Target, a DUF3800 domain-containing protein from Mycoplasmopsis cynos: MNFKKRRDGDNAFIHILRWIGVFDKKHNNFYVISGYIFLNQSEISKAVAKYDSIEKDIRKIKKIPNKQEIKASFLRRDFKSKRRLLNSLNNYTKFAIIIKLQEVIEEIYDHKRDKQRFQDYAFSRGIKEVLLKLKNNKILNLDEIENITVNFDNRPIASSGKYDLKTSLLKELRGGKFNINWDWFIPGILKNLKNIKLNYLNSKNNYLIRASDIVANWVWYKALSKPSLEDLKDNQTLYIIKLP

Starting design, a 64-residue minibinder with three helices: SDNEYNETLDIVEFLRKKAKKLGDKEIADRLIKILKRTIKAADDGNFDEILEELKEIREELEKQ

Co-folded model of the target and the binder:
Amino acid sequence: MNFKKRRDGDNAFIHILRWIGVFDKKHNNFYVISGYIFLNQSEISKAVAKYDSIEKDIRKIKKIPNKQEIKASFLRRDFKSKRRLLNSLNNYTKFAIIIKLQEVIEEIYDHKRDKQRFQDYAFSRGIKEVLLKLKNNKILNLDEIENITVNFDNRPIASSGKYDLKTSLLKELRGGKFNINWDWFIPGILKNLKNIKLNYLNSKNNYLIRASDIVANWVWYKALSKPSLEDLKDNQTLYIIKLP
Amino acid sequence: SDNEYNETLDIVEFLRKKAKKLGDKEIADRLIKILKRTIKAADDGNFDEILEELKEIREELEKQ
């Protein structure tokens, strides 16, 4: 799998996201953001077909109406169905960003704006780390990536305009130096990146947003069962980012 | 700017991990104070003093 032979304009398709939990350290220990990464449309189409097949079977067995969205919140503690959905995409690259809420400085929680800013930071930082891990495992040649499409399950609130996620991602990934005098963090990991496209989708209409929700839910239960997070480690198809 | 906020948080987290590995509690406590200042600096958009202090902390840790 030689990334040098890809066509100009090769894309990374990041299907994001579901986060689980309230961003509130008084009620939760963890906040989880998860998704899938695909390198081309053919992989996406195959993944959709696999997920759809299992989702339809679950609808048939459990007599779930077609208008009812199958998400982790609907399935609740039906772990057998959740595991079937998760396993249907077992061979596809997935990730989880885990925010350890007790380790986030208290002042972040004082204001809604600071909470939102930190969540967007955590997302931007987490995606960079996932891409670096994929490079290190030779799944991606980062120099050949010119376009990234991110399918996000939520519409950003365009209040004030103080934080622009697209601009933040471009700077985080394509790499301005963030400080000439502090050149240790020259990030430039996607030096040929031309564009990031953000799509804000309804999970009712997107199989892989729903699949990402199942990943987040699985990771969240694993984190709850063993709060040290020692059992949440990278494997060939799952990449774990722990923040801060 | 939001970019400087992100960069500052990345530097602080990197230095906190390094200070924890070296067992330097004094530097770890200084980095917590810098995190508090970073939150306030995000509203003003001025990170220059914080970034300079982080450079000094990096140099202190590298001498260990």
């Amino acid at each position: 799998m030689n990334f040098k032979k890809r066509r100009d304009g090769d894309n990374a398709f990041i299907h994001i996201l579901r986060w689980i939990g309230v961003f509130d350290k008084k009620h939760n220990n963890f906040y989880v953001i998860s998704g899938y990464i695909f390198l081309n449309q053919s992989e996406i189409s195959k993944a959709v077909a696999k997920y759809d097949s299992i989702e339809k079977d679950i609808r048939k067995i459990k007599k779930i109406p077609n208008k009812q969205e199958i998400k982790a919140s609907f399935l609740r503690r039906d772990f057998k169905s959740k595991r079937r959905l998760l396993n249907s995409l077992n061979n596809y690259t997935k990730f989880a960003i885990i925010i350890k809420l007790q380790e986030v400085i208290e002042e972040i929680y004082d204001h809604k704006r600071d909470k939102q800013r930190f969540q967007d930071y955590a997302f931007s930082r987490g995606i960079k780390e996932v891409l670096l891990k994929l490079k290190n495992n030779k799944i991606l040649n980062l120099d050949e990536i010119e376009n990234i499409t991110v399918n996000f399950d939520n519409r950003p609130i365009a209040s004030s305009g103080k934080y622009d996620l697209k601009t933040s991602l471009l700077k985080e990934l394509r790499g301005g130096k963030f400080n000439i005098n502090w050149d240790w963090f020259i990030p430039g990991i996607l030096k040929n990146l031309k564009n990031i496209k953000l799509n804000y989708l309804n999970s009712k209409n997107n199989y892989l947003i729903r699949a990402s929700d199942i990943v987040a839910n699985w990771v969240w239960y694993k984190a709850l069962s063993k709060p040290s997070l020692e059992d949440l480690k990278d494997n060939q198809t799952l990449y774990i980012i722990k923040l801060p | 700017s939001d970019n400087e906020y992100n960069e500052t948080l990345d530097i602080v987290e990197f230095l906190r991990k390094k200070a924890k590995k070296l067992g330097d509690k004094e530097i770890a406590d200084r980095l917590i104070k810098i995190l508090k200042r970073t939150i306030k600096a995000a509203d003003d958009g001025n990170f220059d003093e914080i970034l300079e202090e982080l450079k000094e902390i990096r140099e202190e840790l590298e001498k260990q």

The site spans two neighbouring regions of the target. One is mostly helical, with the hydrophobic I105, I108, F118 and Y121 set among the charged E107, R113, D114, R117 and R125. The other is made of strands and a loop and displays the aromatic F178, W182 and W184. Binder helix 2 meets the first region, helix 3 meets the second, and helix 1 reaches both.

All structures and effects described here are computed predictions of the interface, not measurements. Residues numbered 100 or above belong to the target, and lower numbers belong to the binder. Each variant adds a swap to the running best, initially the starting design, and only a predicted improvement is carried forward.

## Variant 1: E7V

Carrying E7V, the design is probably a stronger binder than the running best. On helix 1, E7 rests against target F178, whereas the shorter valine only grazes that ring. Elsewhere, binder K55 gains contact with target N181. Since valine adds little packing here, the benefit may come from removing a carboxylate from an aromatic neighbourhood. E7V is kept.

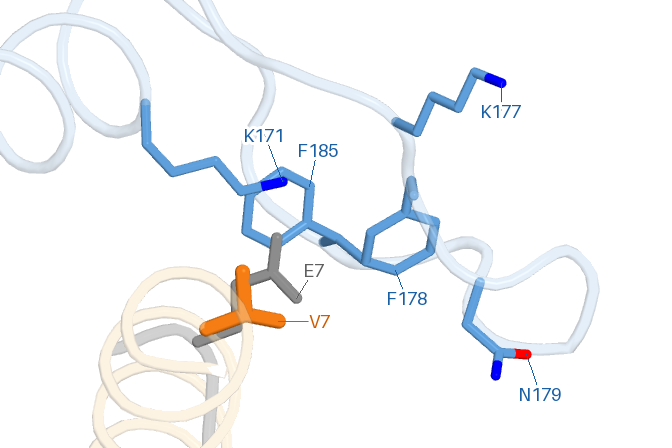
E7V beside target K177, F178 and N179, with the old side chain gray, the new one orange and target residues blue. Dashes in these pictures mark polar contacts in a single prediction; the description keeps to bonds found in a majority of the models.

## Variant 2: I39H

The I39H variant is assessed next, and its predicted binding is far weaker than that of the running best. I39, on helix 2, nestles against target E107, I108 and D114. With histidine the binder cannot be placed reliably, so its new contacts are unknown. A flat, polar ring plausibly fits badly where a branched aliphatic side chain sits.

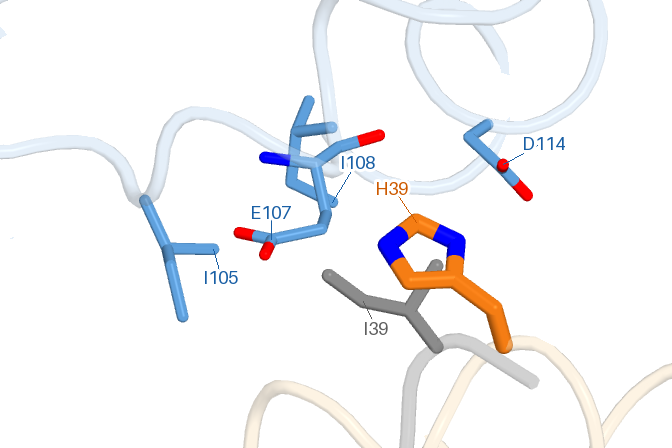
I39H laid onto the earlier design's pose, with target I105, E107, I108 and D114.

## Variant 3: L54V

Given L54V, the variant is expected to roughly equal the running best in binding the target. Both leucine and valine at this helix 3 position merely brush target W182, so shortening the side chain seems to sacrifice little. Binder K55 loses its contact with target N181 at no evident cost. L54 stays.

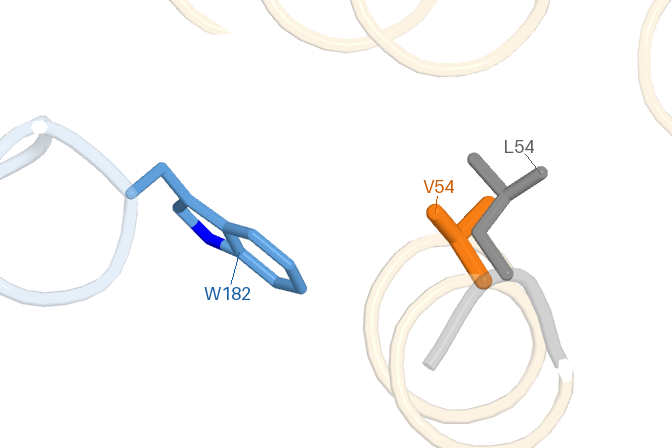
L54V beside target W182.

## Variant 4: N6D

Flagging N6D: probably far looser than the running best. N6, on helix 1, lies against target Y121 and hydrogen-bonds to S168, while the aspartate variant yields no trustworthy arrangement of the complex. Aspartate has nearly the shape of asparagine but trades a hydrogen-bond donor for a negative charge. Either change could be costly, particularly with target E172 nearby.

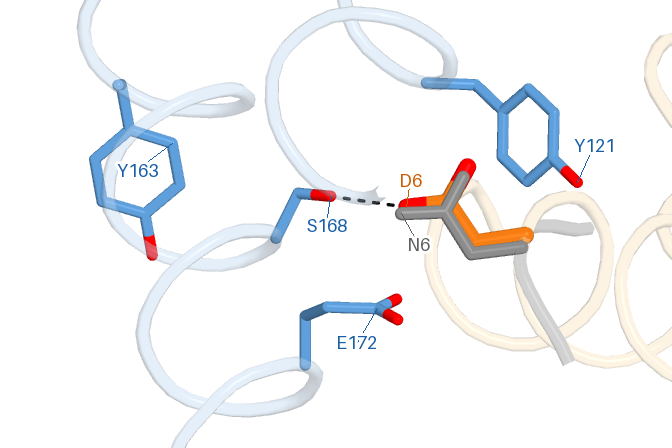
N6D among target Y121, Y163, S168 and E172.

## Variant 5: D2N

Carrying D2N, the design is probably a weaker binder than the running best. Near the start of helix 1, aspartate and asparagine both lean on target Y163. The contact between binder K55 and target N181 disappears, but L54V loses it too without penalty. The contacts therefore leave this result unexplained.

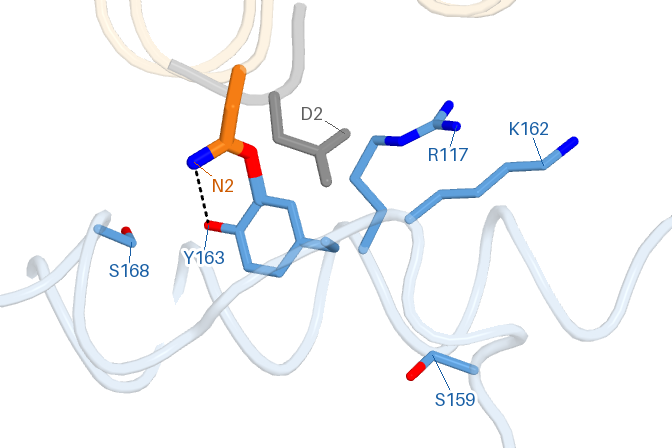
D2N near target K162, Y163 and S168.

## Variant 6: L51M

Here it is L51M whose binding is assessed, and it is computed to be weaker than that of the running best. L51, on helix 3, both presses against target W182 and hydrogen-bonds to it through the binder backbone. Methionine keeps no consistent contact with the target. Although also hydrophobic, its unbranched, flexible chain may hold the tryptophan less well.

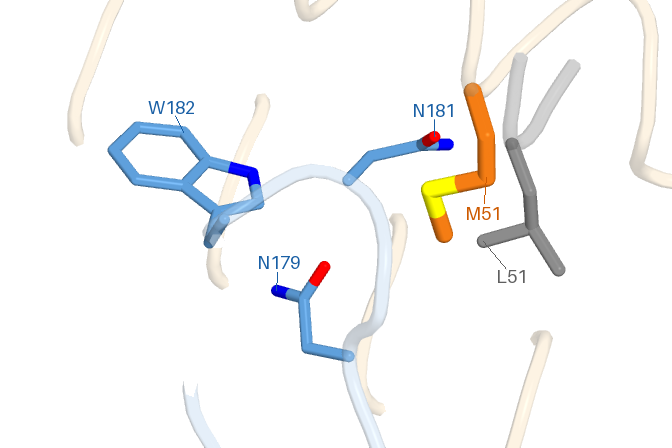
L51M beside target N179, N181 and W182.

## Variant 7: N6K

Given N6K, the variant is expected to fall short of the running best in binding. Lysine preserves the contact with target Y121 and the hydrogen bond to S168, and adds a bond to S124. The contacts alone do not explain the decline, though confining a long, charged side chain may cost more than the added bond returns. Asparagine outperforms both charged replacements.

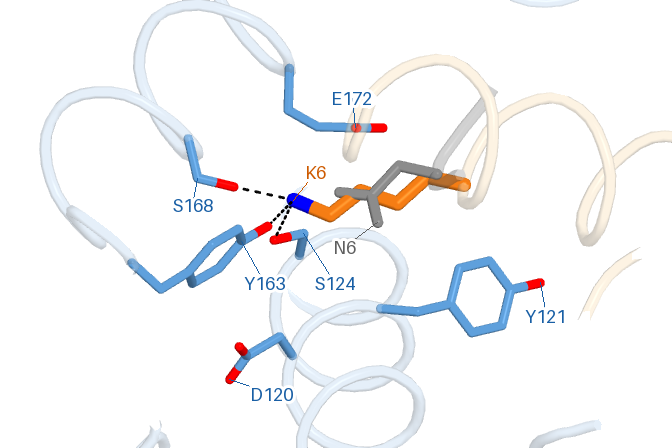
N6K among target Y121, S124, S168 and E172.

## Variant 8: D2V

Flagging D2V: probably tighter than the running best. Aspartate lies against target Y163, whereas valine settles against S168. Losing the charge cannot be the whole explanation, because neutral asparagine does worse than aspartate. A compact side chain may simply seat this end of helix 1 better. D2V joins E7V in the running best.

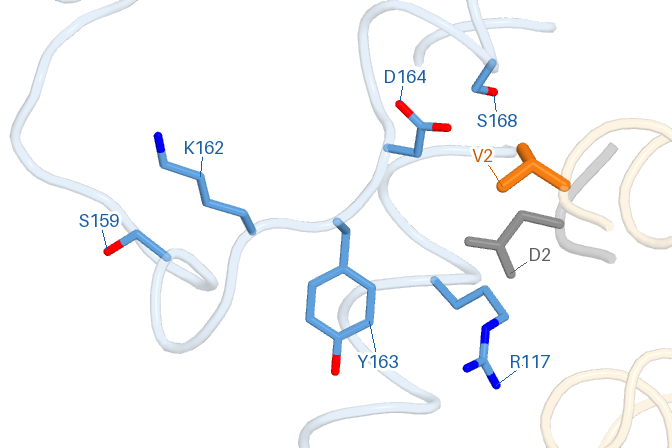
D2V near target K162, Y163, D164 and S168.

## Variant 9: Y5F

Carrying Y5F, the binder probably holds the target more weakly than the running best does. On helix 1, phenylalanine retains tyrosine's contact with target R117 and also meets Y163. Elsewhere, binder V7 parts from target I186, and binder R58 from target W184. Removing the hydroxyl may alter how the binder sits, so a local gain must be weighed against distant losses.

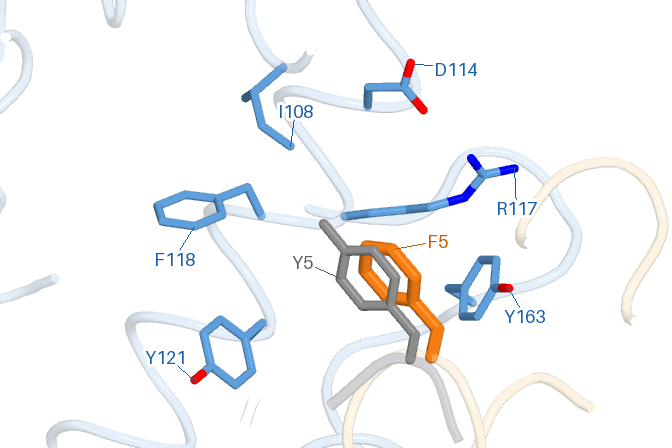
Y5F among target D114, R117, Y121 and Y163.

## Variant 10: A42G

The variant under assessment is A42G, and its modelled binding is far weaker than that of the running best. The methyl group of A42, on helix 2, sits against target R117, which glycine hardly reaches. Neighbouring binder D43 loses its salt bridge to target R113, though it also escapes the like charge of D114. New contacts from binder N6, E13 and K55 do not compensate. Glycine probably both removes useful packing and loosens the helix.

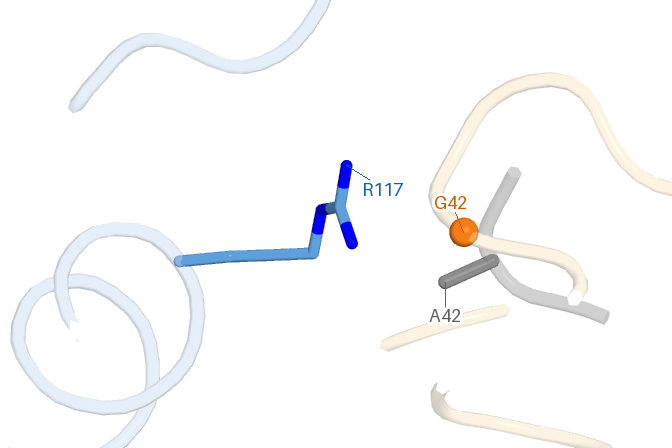
A42G beside target R117.

## Variant 11: F14N

Given F14N, binding is expected to fall below that of the running best. F14, on helix 1, rests on target F185, while asparagine instead hydrogen-bonds to R125. Binder V7 loses target I186, and the contacts of helix 3 are reshuffled. A small polar group appears to be a poor substitute for a broad hydrophobic ring beside this aromatic region.

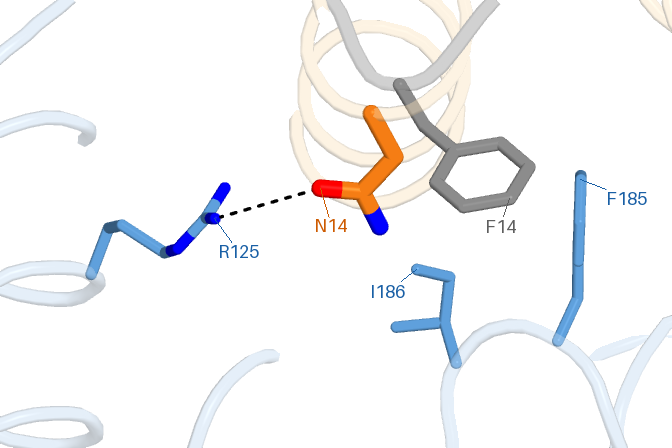
F14N near target R125, F185 and I186.

## Variant 12: E13F

Flagging E13F: probably tighter than the running best. E13, on helix 1, only skims target P244, but phenylalanine lies against F118, Y121 and P244. Binder N6 also gains a hydrogen bond to the backbone of target S168, while binder V7 loses target I186. The ring likely helps by covering hydrophobic surface that glutamate leaves unused. The running best becomes D2V/E7V/E13F.

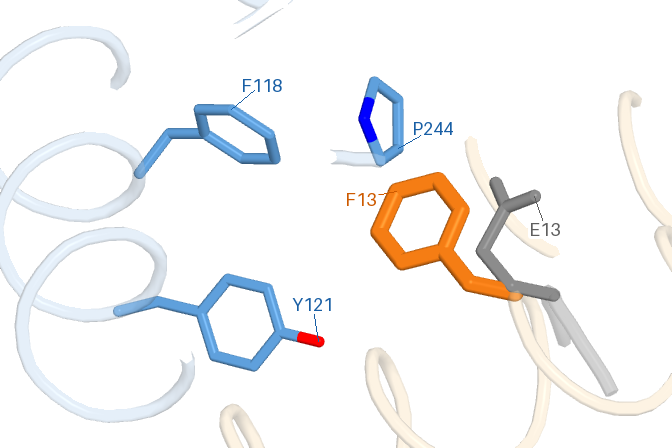
E13F with target F118, Y121 and P244.

## Variant 13: K36G

Carrying K36G, the design is probably a far stronger binder than the running best. K36, on helix 2, lies along target E107 and forms a salt bridge with it, whereas glycine makes only glancing contact with I105 and I108. The whole binder shifts, bringing its V2, N3 and V7 against target K162, K177 and W184, respectively. Binder Y5 leaves target R117, and binder N6 gives up target Y121 and its bond to the S168 backbone.

Removing the side chain plausibly makes room for a better overall fit, worth more than the salt bridge. K36G is carried forward.

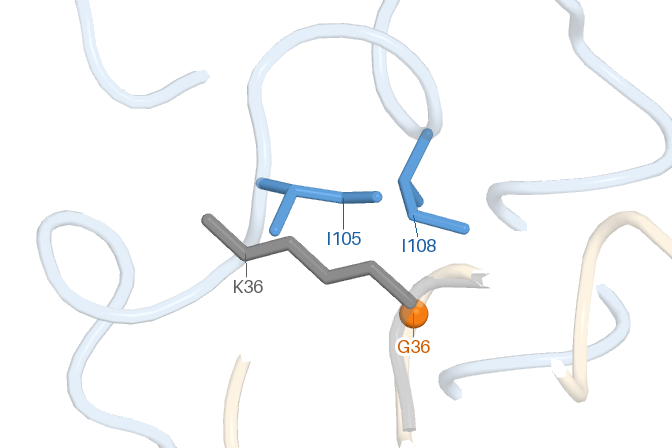
K36G near target I105 and I108, with the old binder laid onto the new pose.

## Variant 14: K55W

It is K55W that is assessed now, and its predicted binding is on par with that of the running best. K55, on helix 3, contacts target W182 and hydrogen-bonds to the backbone of N181. Tryptophan keeps only the W182 contact, and its larger surface may just offset the lost bond. Lysine is retained.

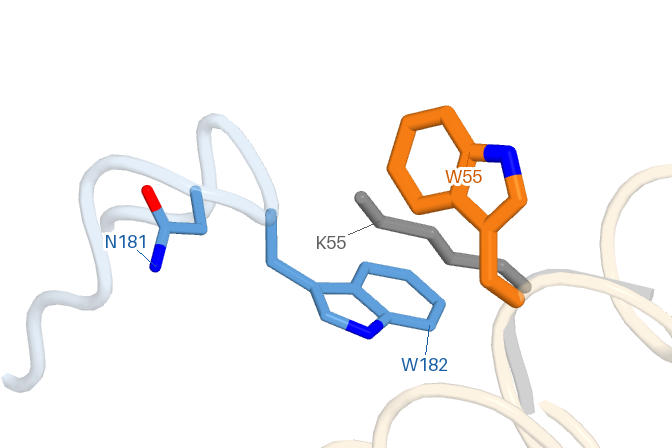
K55W beside target N181 and W182.

## Variant 15: V7G

Given V7G, the variant is expected to bind about as well as the running best. Valine sits against target W184 and I186, while glycine scarcely reaches F178 and I186. Binder N3 loses target K177, and binder L51 and K55 lose their hydrogen bonds to the target loop. Why these losses cost so little is unclear, but the tie fits the idea that E7V helps mainly by removing glutamate. V7 stays.

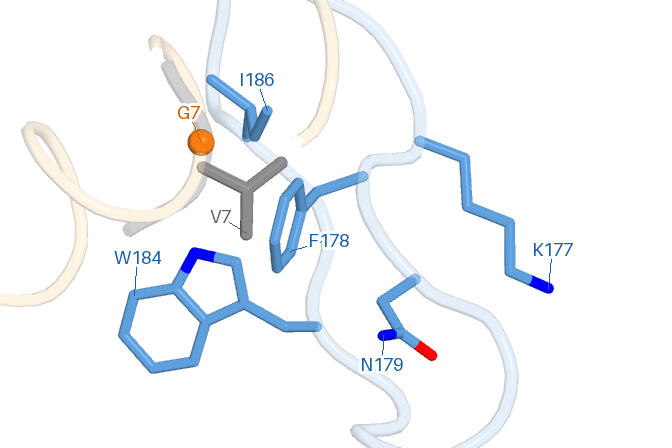
V7G among target K177, F178, W184 and I186.

## Variant 16: V2S

Flagging V2S: probably indistinguishable in binding from the running best. In the shifted pose, valine touches target K162, Y163 and K171. Serine replaces that packing with a backbone hydrogen bond to K171, apparently an even trade. Position 2 thus seems not to require a hydrophobic side chain, though valine remains in place.

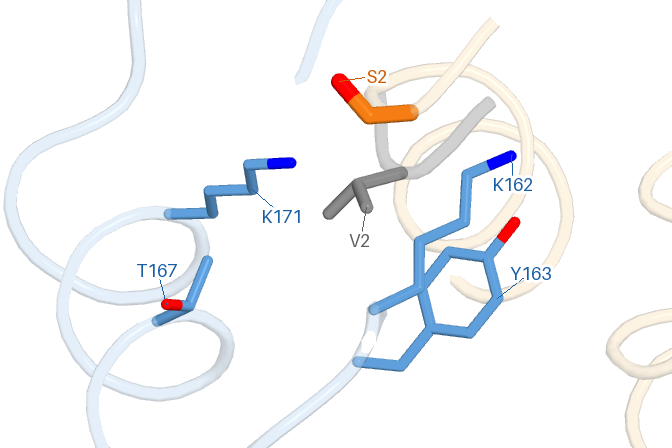
V2S near target K162, Y163, T167 and K171.

## Variant 17: K55L

Carrying K55L, the design probably binds no differently from the running best. Like tryptophan, leucine maintains contact with target W182 and forfeits the hydrogen bond to N181. That bond looks dispensable when the side chain still offers W182 some nonpolar surface. K55 is again retained.

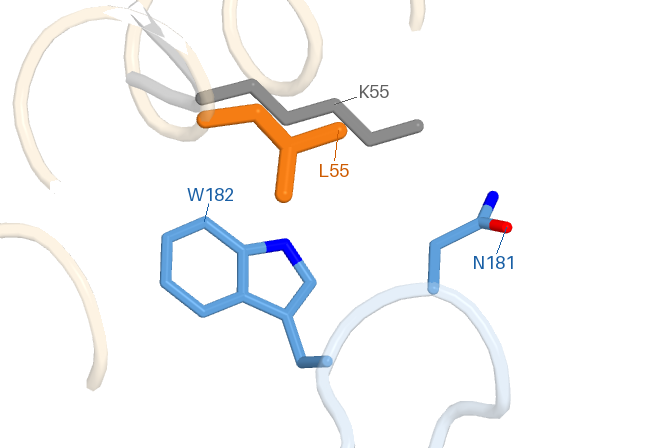
K55L beside target N181 and W182.

## Variant 18: G36E

The variant assessed here is G36E, and its computed binding is weaker than that of the running best. Where glycine only grazes target I105 and I108, glutamate presses on I105 and brings its negative charge close to E107. Contacts along helix 1 rearrange, with binder Y5 regaining target R117 while binder V2 and N3 lose target K162 and K177. Repulsion may contribute, but positive lysine also trails glycine, which suggests that bulk is the shared problem. G36 stays.

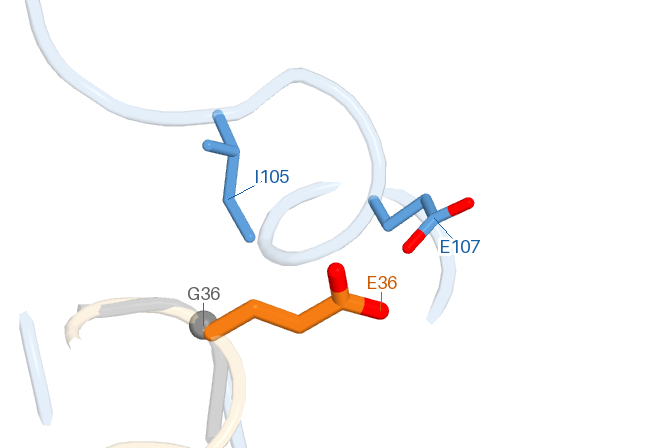
G36E near target I105 and E107, with the old binder laid onto the new pose.

## What the target wants from a binder

The overall best design carries D2V/E7V/E13F/K36G and is predicted to bind far better than the start, with a confidently modelled interface.

Its sequence: SVNEYNVTLDIVFFLRKKAKKLGDKEIADRLIKILGRTIKAADDGNFDEILEELKEIREELEKQ

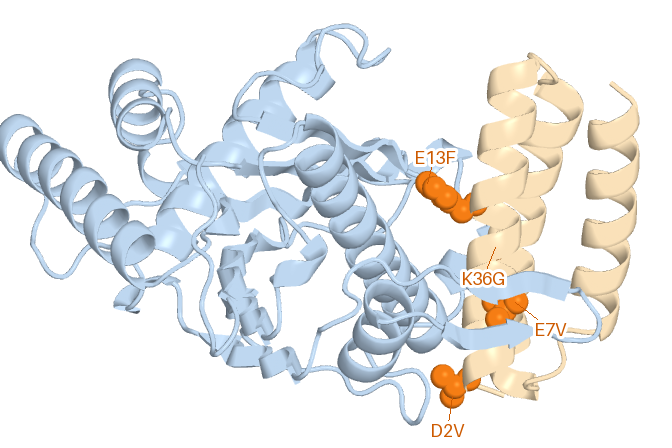
The whole final complex, with the target pale blue, the binder pale orange and the side chains that differ from the start as orange spheres.

On helix 2, the predictions favor a close fit to the target's helical region. That means glycine at 36, branched hydrophobic I39 against target I108, R117, F118 and Y121, and the methyl of A42 against R117 and Y163. Binder D43 forms salt bridges with target R113 and R117, although no swap tests it directly.

On helix 1, they favor tyrosine at 5, neutral asparagine at 6 and aromatic rings at 13 and 14. In the final pose, F13 lies against target R125 and E129, and F14 against W184. Compact, uncharged residues suit positions 2 and 7. On helix 3, they favor leucine at 51 against target W182, while 54 and 55 tolerate the hydrophobic replacements tried.

The predictions argue against long, charged side chains at 36, either charge at 6, glutamate at 7 or 13, and aspartate or asparagine at 2. They also disfavor histidine at 39, glycine at 42, asparagine at 14, and even the conservative swaps Y5F and L51M. Overall, they reward the fit of the whole binder more reliably than an extra hydrogen bond or salt bridge.